Substitutions in a minibinder against an IS200/IS605 family transposase

Target transposase: MAEYSDIRTGRHCVFALHAHLVFVTKFRHRVFTDAHLRRLEEIMRDVCADFEVELREFNGEDDHVHLLVNFPPKVALSRLVNSLKGVASRRMRQEFPELARHYYRASKLWSGSYFAGSVGGAPLSIVRQYIEQQTRPV

Starting 66-residue binder: DDELLFELLEYAISVARRLGPGASDREADRIAREAYRDLRRRGVPDDEARMMTRIFRNFLRFLMRR

The site was a β-sheet face and its bordering loops. Binder helix 1 lay along target residues Ser113 to Val119, while helix 3 crossed the target's His20, His64 and His66. Charged target residues, including Arg28, Glu57, Glu61 and Asp63, lined the rim. All structures and binding outcomes here were computed, and none was measured.

1. R66Q replaced the binder's last residue, which formed a salt bridge with target Glu57 but sat near the like-charged Arg56. Scoring R66Q suggested poorer binding than the starting design, which remained the current lead. The variant could not be placed reliably. The salt bridge may have been worth more than relief from the repulsion.

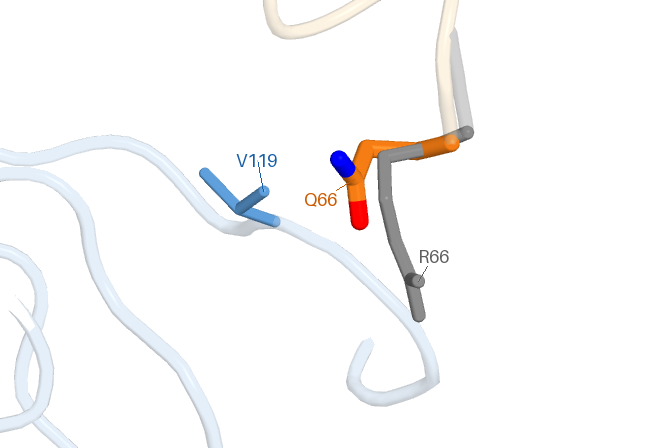
R66Q and target Val119, with the old binder overlaid on the new pose (old side chain gray, new orange, target residues blue). Each close-up shows one of several predicted models, with close polar atoms joined by dashes; the description keeps to bonds found in a majority of the models.

2. F6I+L9Y changed helix 1, where binder Phe6 rested on target Ser113, Tyr114 and Phe115, and binder Leu9 on target Val22 and Phe115. Incorporating the pair was predicted to leave affinity about the same, and it was not kept. The binder sat differently: its Ile6 touched target Phe115, and its Tyr9 hydrogen-bonded to target His20 and reached Val127. The new contacts perhaps offset those lost.

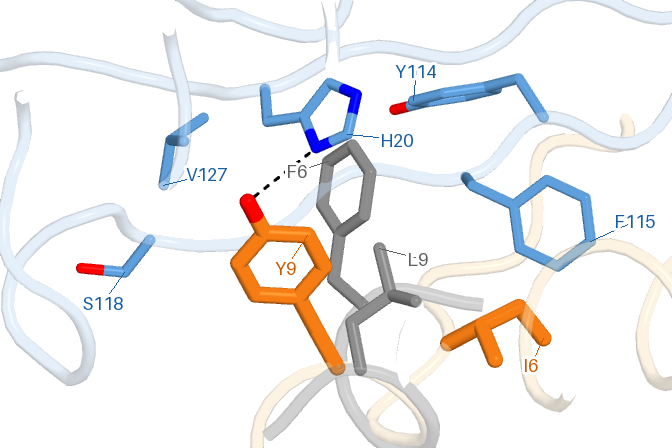
F6I+L9Y in overlay, with target His20, Tyr114, Phe115 and Val127.

3. E10M+M52I altered binder Glu10 in helix 1 and Met52 in helix 3, which only grazed target Phe115 and Arg28, respectively. With both in place, the target was predicted to be engaged less well than by the current lead. No dependable pose emerged, and such faint original contacts did not explain the loss.

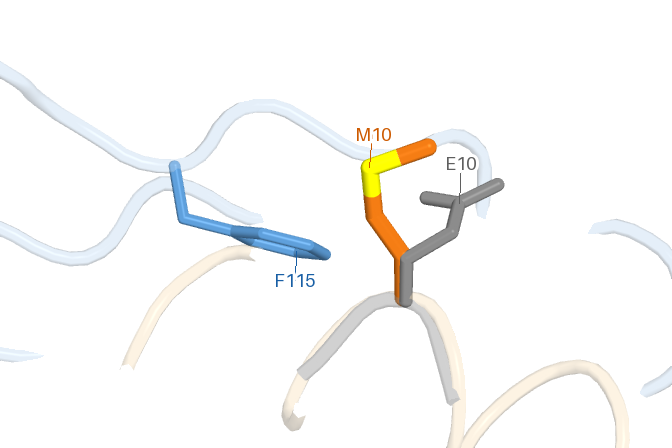
E10M in overlay, with target Phe115.

4. F6L+R66D replaced the binder ring lying on target Ser113 to Phe115 and the arginine paired with target Glu57. When placed in the current lead, these substitutions shifted predicted binding unfavorably. The binder's position became uncertain. Aspartate could have repelled target Glu57, and leucine may have covered less surface, but the effects were not separated.

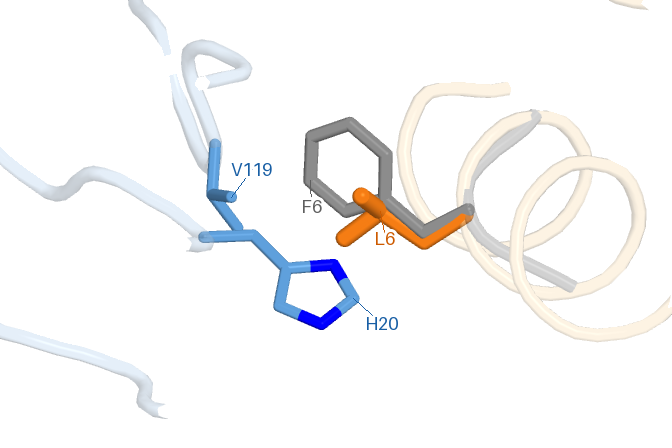
F6L in overlay, with target His20 and Val119.

5. D1L+L9A changed binder Asp1, which made a backbone hydrogen bond to target Arg28, and binder Leu9, which nestled against target Val22 and Phe115. In this variant, modelled recognition of the target was poorer than in the current lead. No trustworthy pose was found. Alanine may have left a hydrophobic gap, although D1L could also have contributed.

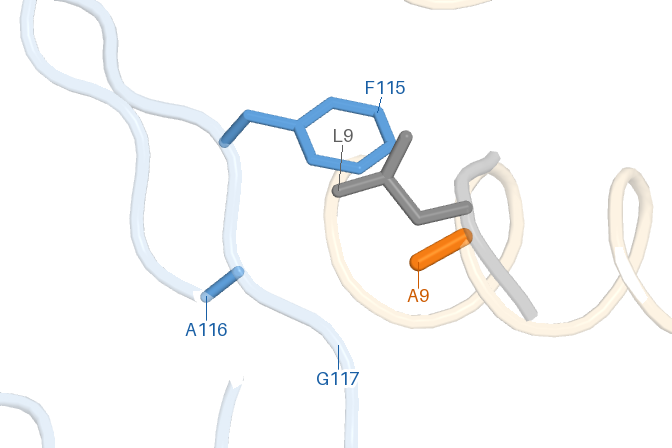
L9A in overlay, with target Phe115, Ala116 and Gly117.

6. R17T+N58R altered both contacting helices. Binder Arg17 hydrogen-bonded to the backbone of target Ser118 and Val119, and binder Asn58 to target Glu61. Scoring the pair suggested poorer binding, with no well-defined complex. Threonine was possibly too short to reach that backbone, or arginine too bulky for position 58.

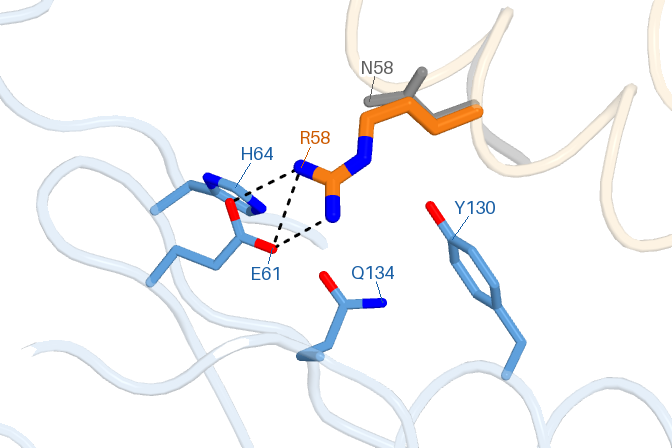
N58R in overlay, with target Glu61, His64, Tyr130 and Gln134.

7. E10Q+F59S neutralized binder Glu10, at the edge of target Phe115, and shrank binder Phe59, which lay in helix 3 against target His20, Val22, His66 and Phe115. Incorporating both was predicted to boost affinity greatly, and the variant became the current lead. Binder Ser59 hydrogen-bonded to target His20 and His66, while binder Gln10 and Asn58 settled against target Phe115 and His66, respectively. Hydrogen bonds from binder Asp1 to target Arg28 and binder Asp2 to target Ser111 were lost. A small hydroxyl plausibly suited the histidines better than a bulky ring, though neither substitution was tested alone.

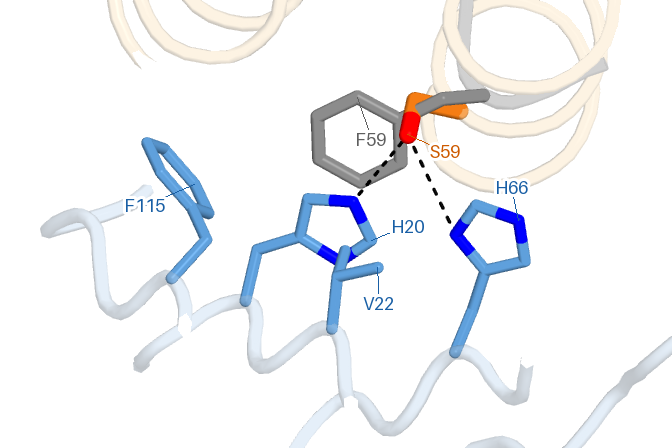
F59S with target His20, Val22, His66 and Phe115.

8. D2A+Q10L replaced binder Asp2, which formed a salt bridge with target Arg28 and a hydrogen bond with Ser113, and binder Gln10, which leaned on target Phe115. With these in place, computed engagement was far worse than for the current lead. Binder Leu10 still met target Phe115, but binder Ala2 only brushed target Ser113. Losing the polar anchor at the start of helix 1 seemed the likelier cause.

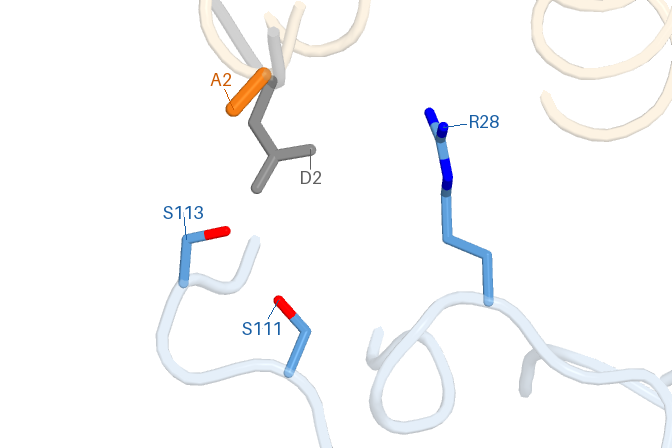
D2A with target Arg28, Ser111 and Ser113.

9. E48D+R66Q shortened binder Glu48 in helix 3, by now without a steady target contact, and neutralized binder Arg66, which lay on target Leu68 near Arg56. Placed in the current lead, the pair shifted predicted binding favorably and was carried forward. Binder Asp48 skimmed target Arg28, and binder Gln66 stayed on target Leu68. Unlike in round 1, the arginine had no salt bridge to lose, so removing its charge may simply have eased repulsion. E48D could also have helped.

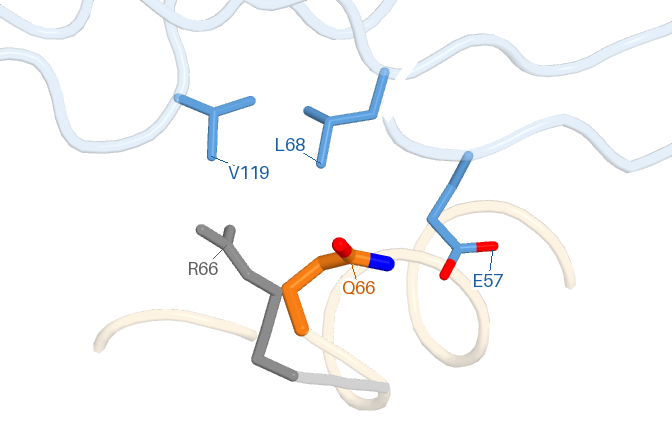
R66Q with target Glu57, Leu68 and Val119.

10. F62K put a charge in helix 3 at binder Phe62, whose ring touched target His20, Glu57 to Asn59, and His66 to Leu68. In the F62K variant, predicted recognition was far poorer than in the current lead. The binder found no convincing placement, probably because burying a charged amine against the sheet was costly.

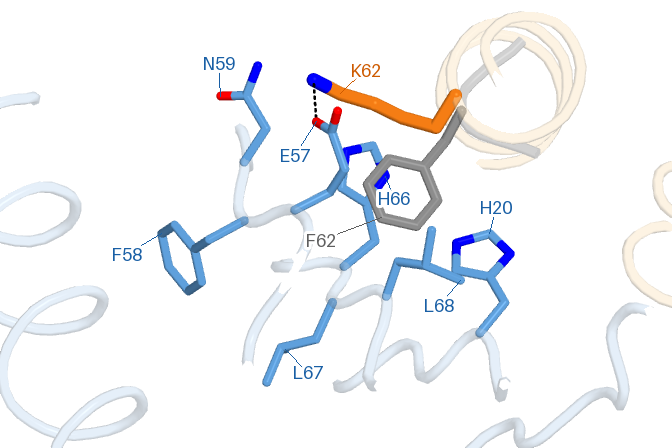
F62K with target His20, Glu57, His66 and Leu68.

11. D1E+F62W lengthened binder Asp1, in marginal contact with target Arg28, and enlarged binder Phe62 on the sheet. Scoring the pair suggested much poorer binding. Binder Glu1 made a backbone hydrogen bond to target Arg28. Binder Trp62 hydrogen-bonded to target Glu57 but lost touch with target Phe58 and Leu67. The indole may have been too large to seat well, although its effect was not isolated.

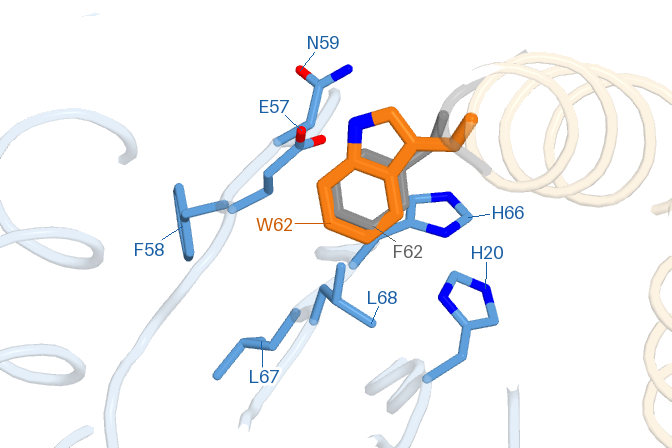
F62W with target His20, Glu57, Phe58, His66 and Leu67.

12. R17K+I55Q changed binder Arg17, now lightly touching target Ser118 to Gly121, and binder Ile55, which pressed on target His64 from helix 3. Incorporating them was expected to reduce affinity sharply, and the pose was unresolved. Glutamine may have been a poor replacement for compact hydrophobic packing, and the lost guanidinium could also have mattered.

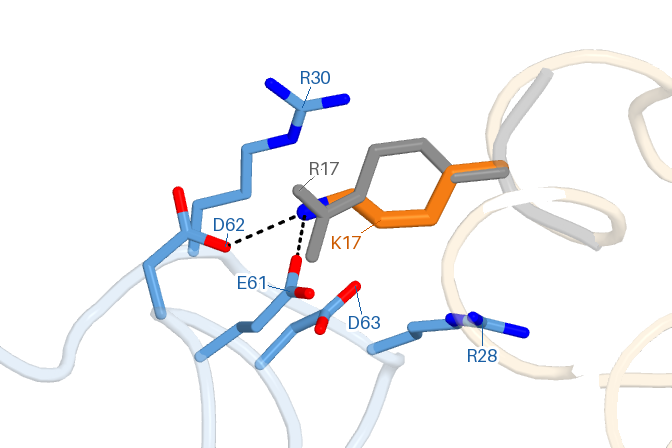
R17K in overlay, with target Arg28, Arg30, Glu61 and Asp63.

13. Q10W+N58L replaced binder Gln10, against target Phe115, and binder Asn58, which hydrogen-bonded to target Glu61 and touched His66. With both in place, the modelled target was engaged far worse than by the current lead. Binder Trp10 covered target Phe115 and Gly117, while binder Leu58 met target Glu61 without a hydrogen bond. Setting a nonpolar group against that carboxylate was a plausible cost, as was the tryptophan's bulk.

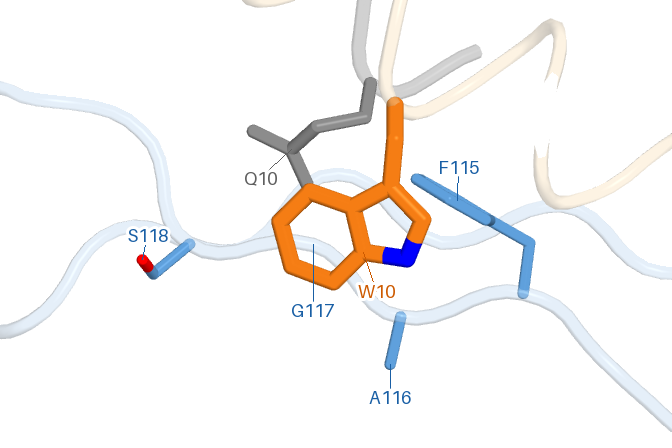
Q10W with target Phe115 through Ser118.

14. R54T shortened binder Arg54 in helix 3, which formed salt bridges with target Glu61 and Asp63 despite nearby target Arg30. In the current lead, this substitution shifted computed binding very unfavorably. Binder Thr54 scarcely reached target Glu61, suggesting that the salt bridges had outweighed the repulsion.

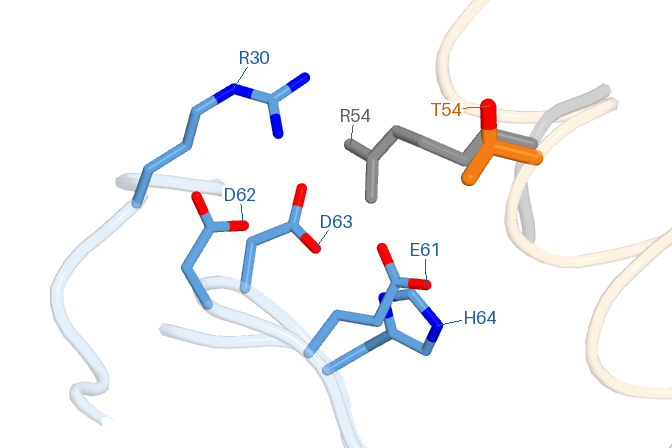
R54T with target Arg30, Glu61 and Asp63.

15. F62M exchanged the binder ring spanning target His20, Glu57 to Asn59, and His66 to Leu68 for a thioether. In this variant, predicted recognition improved, making it the current lead. Binder Met62 retained contact with target Glu57 to Asn59 and His66. Target Glu57 gained a salt bridge from binder Arg65 and a hydrogen bond from binder Gln66, while binder Gln10 came away from target Phe115. A flexible, uncharged side chain perhaps let the helix end settle more comfortably.

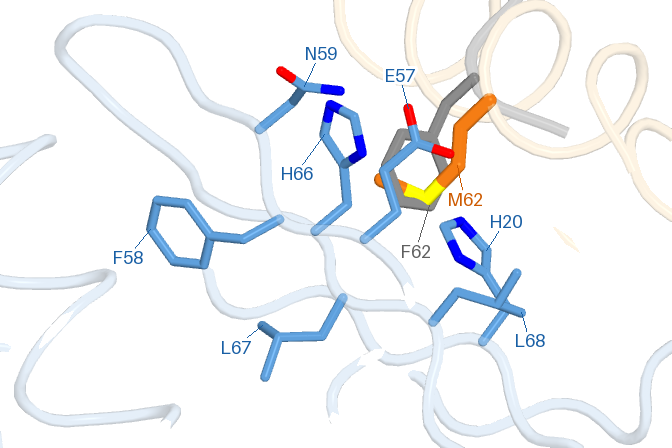
F62M with target Glu57, Phe58, Asn59 and His66.

16. R54F+L63D replaced binder Arg54, paired with target Glu61 and Asp63, and binder Leu63, resting on target His20 and Val119. Scoring these substitutions suggested far poorer binding, and they were dropped. No reliable complex was obtained. Lost salt bridges, a carboxylate in a partly nonpolar spot, or both could have been responsible.

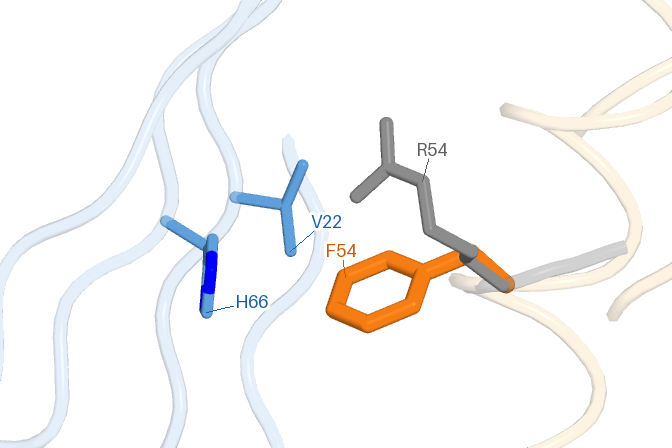
R54F in overlay, with target Val22 and His66.

The best design came from round 15 and carried E10Q+E48D+F59S+F62M+R66Q. It had a confidently modelled interface and was predicted to bind far better than the start.

Final binder: DDELLFELLQYAISVARRLGPGASDREADRIAREAYRDLRRRGVPDDDARMMTRIFRNSLRMLMRQ

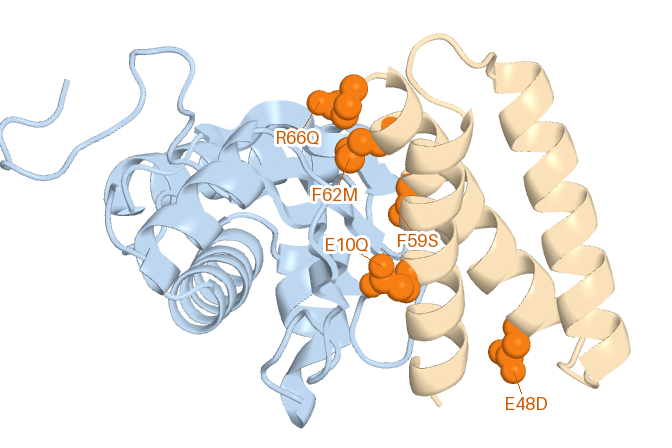
The final complex, with the target pale blue, the binder pale orange and the substituted side chains as orange spheres.

On binder helix 1, the predictions favored an acid at position 2 for target Arg28, and hydrophobic Phe6, Leu9 and Ile13 around target Phe115, although position 13 was never varied. On helix 3, they favored arginine at 54 for target Glu61 and Asp63, a hydrophobic residue at 55 against target His64, an amide at 58 for target Glu61, and a small hydroxyl at 59 beside target His20. Nonpolar residues suited 62 and 63, with methionine preferred over phenylalanine at 62. Much of this rested on paired substitutions, so positions 54 and 62 had the clearest support. The predictions disfavored designs that removed an existing salt bridge, put lysine or tryptophan at 62, or placed an acid at 63.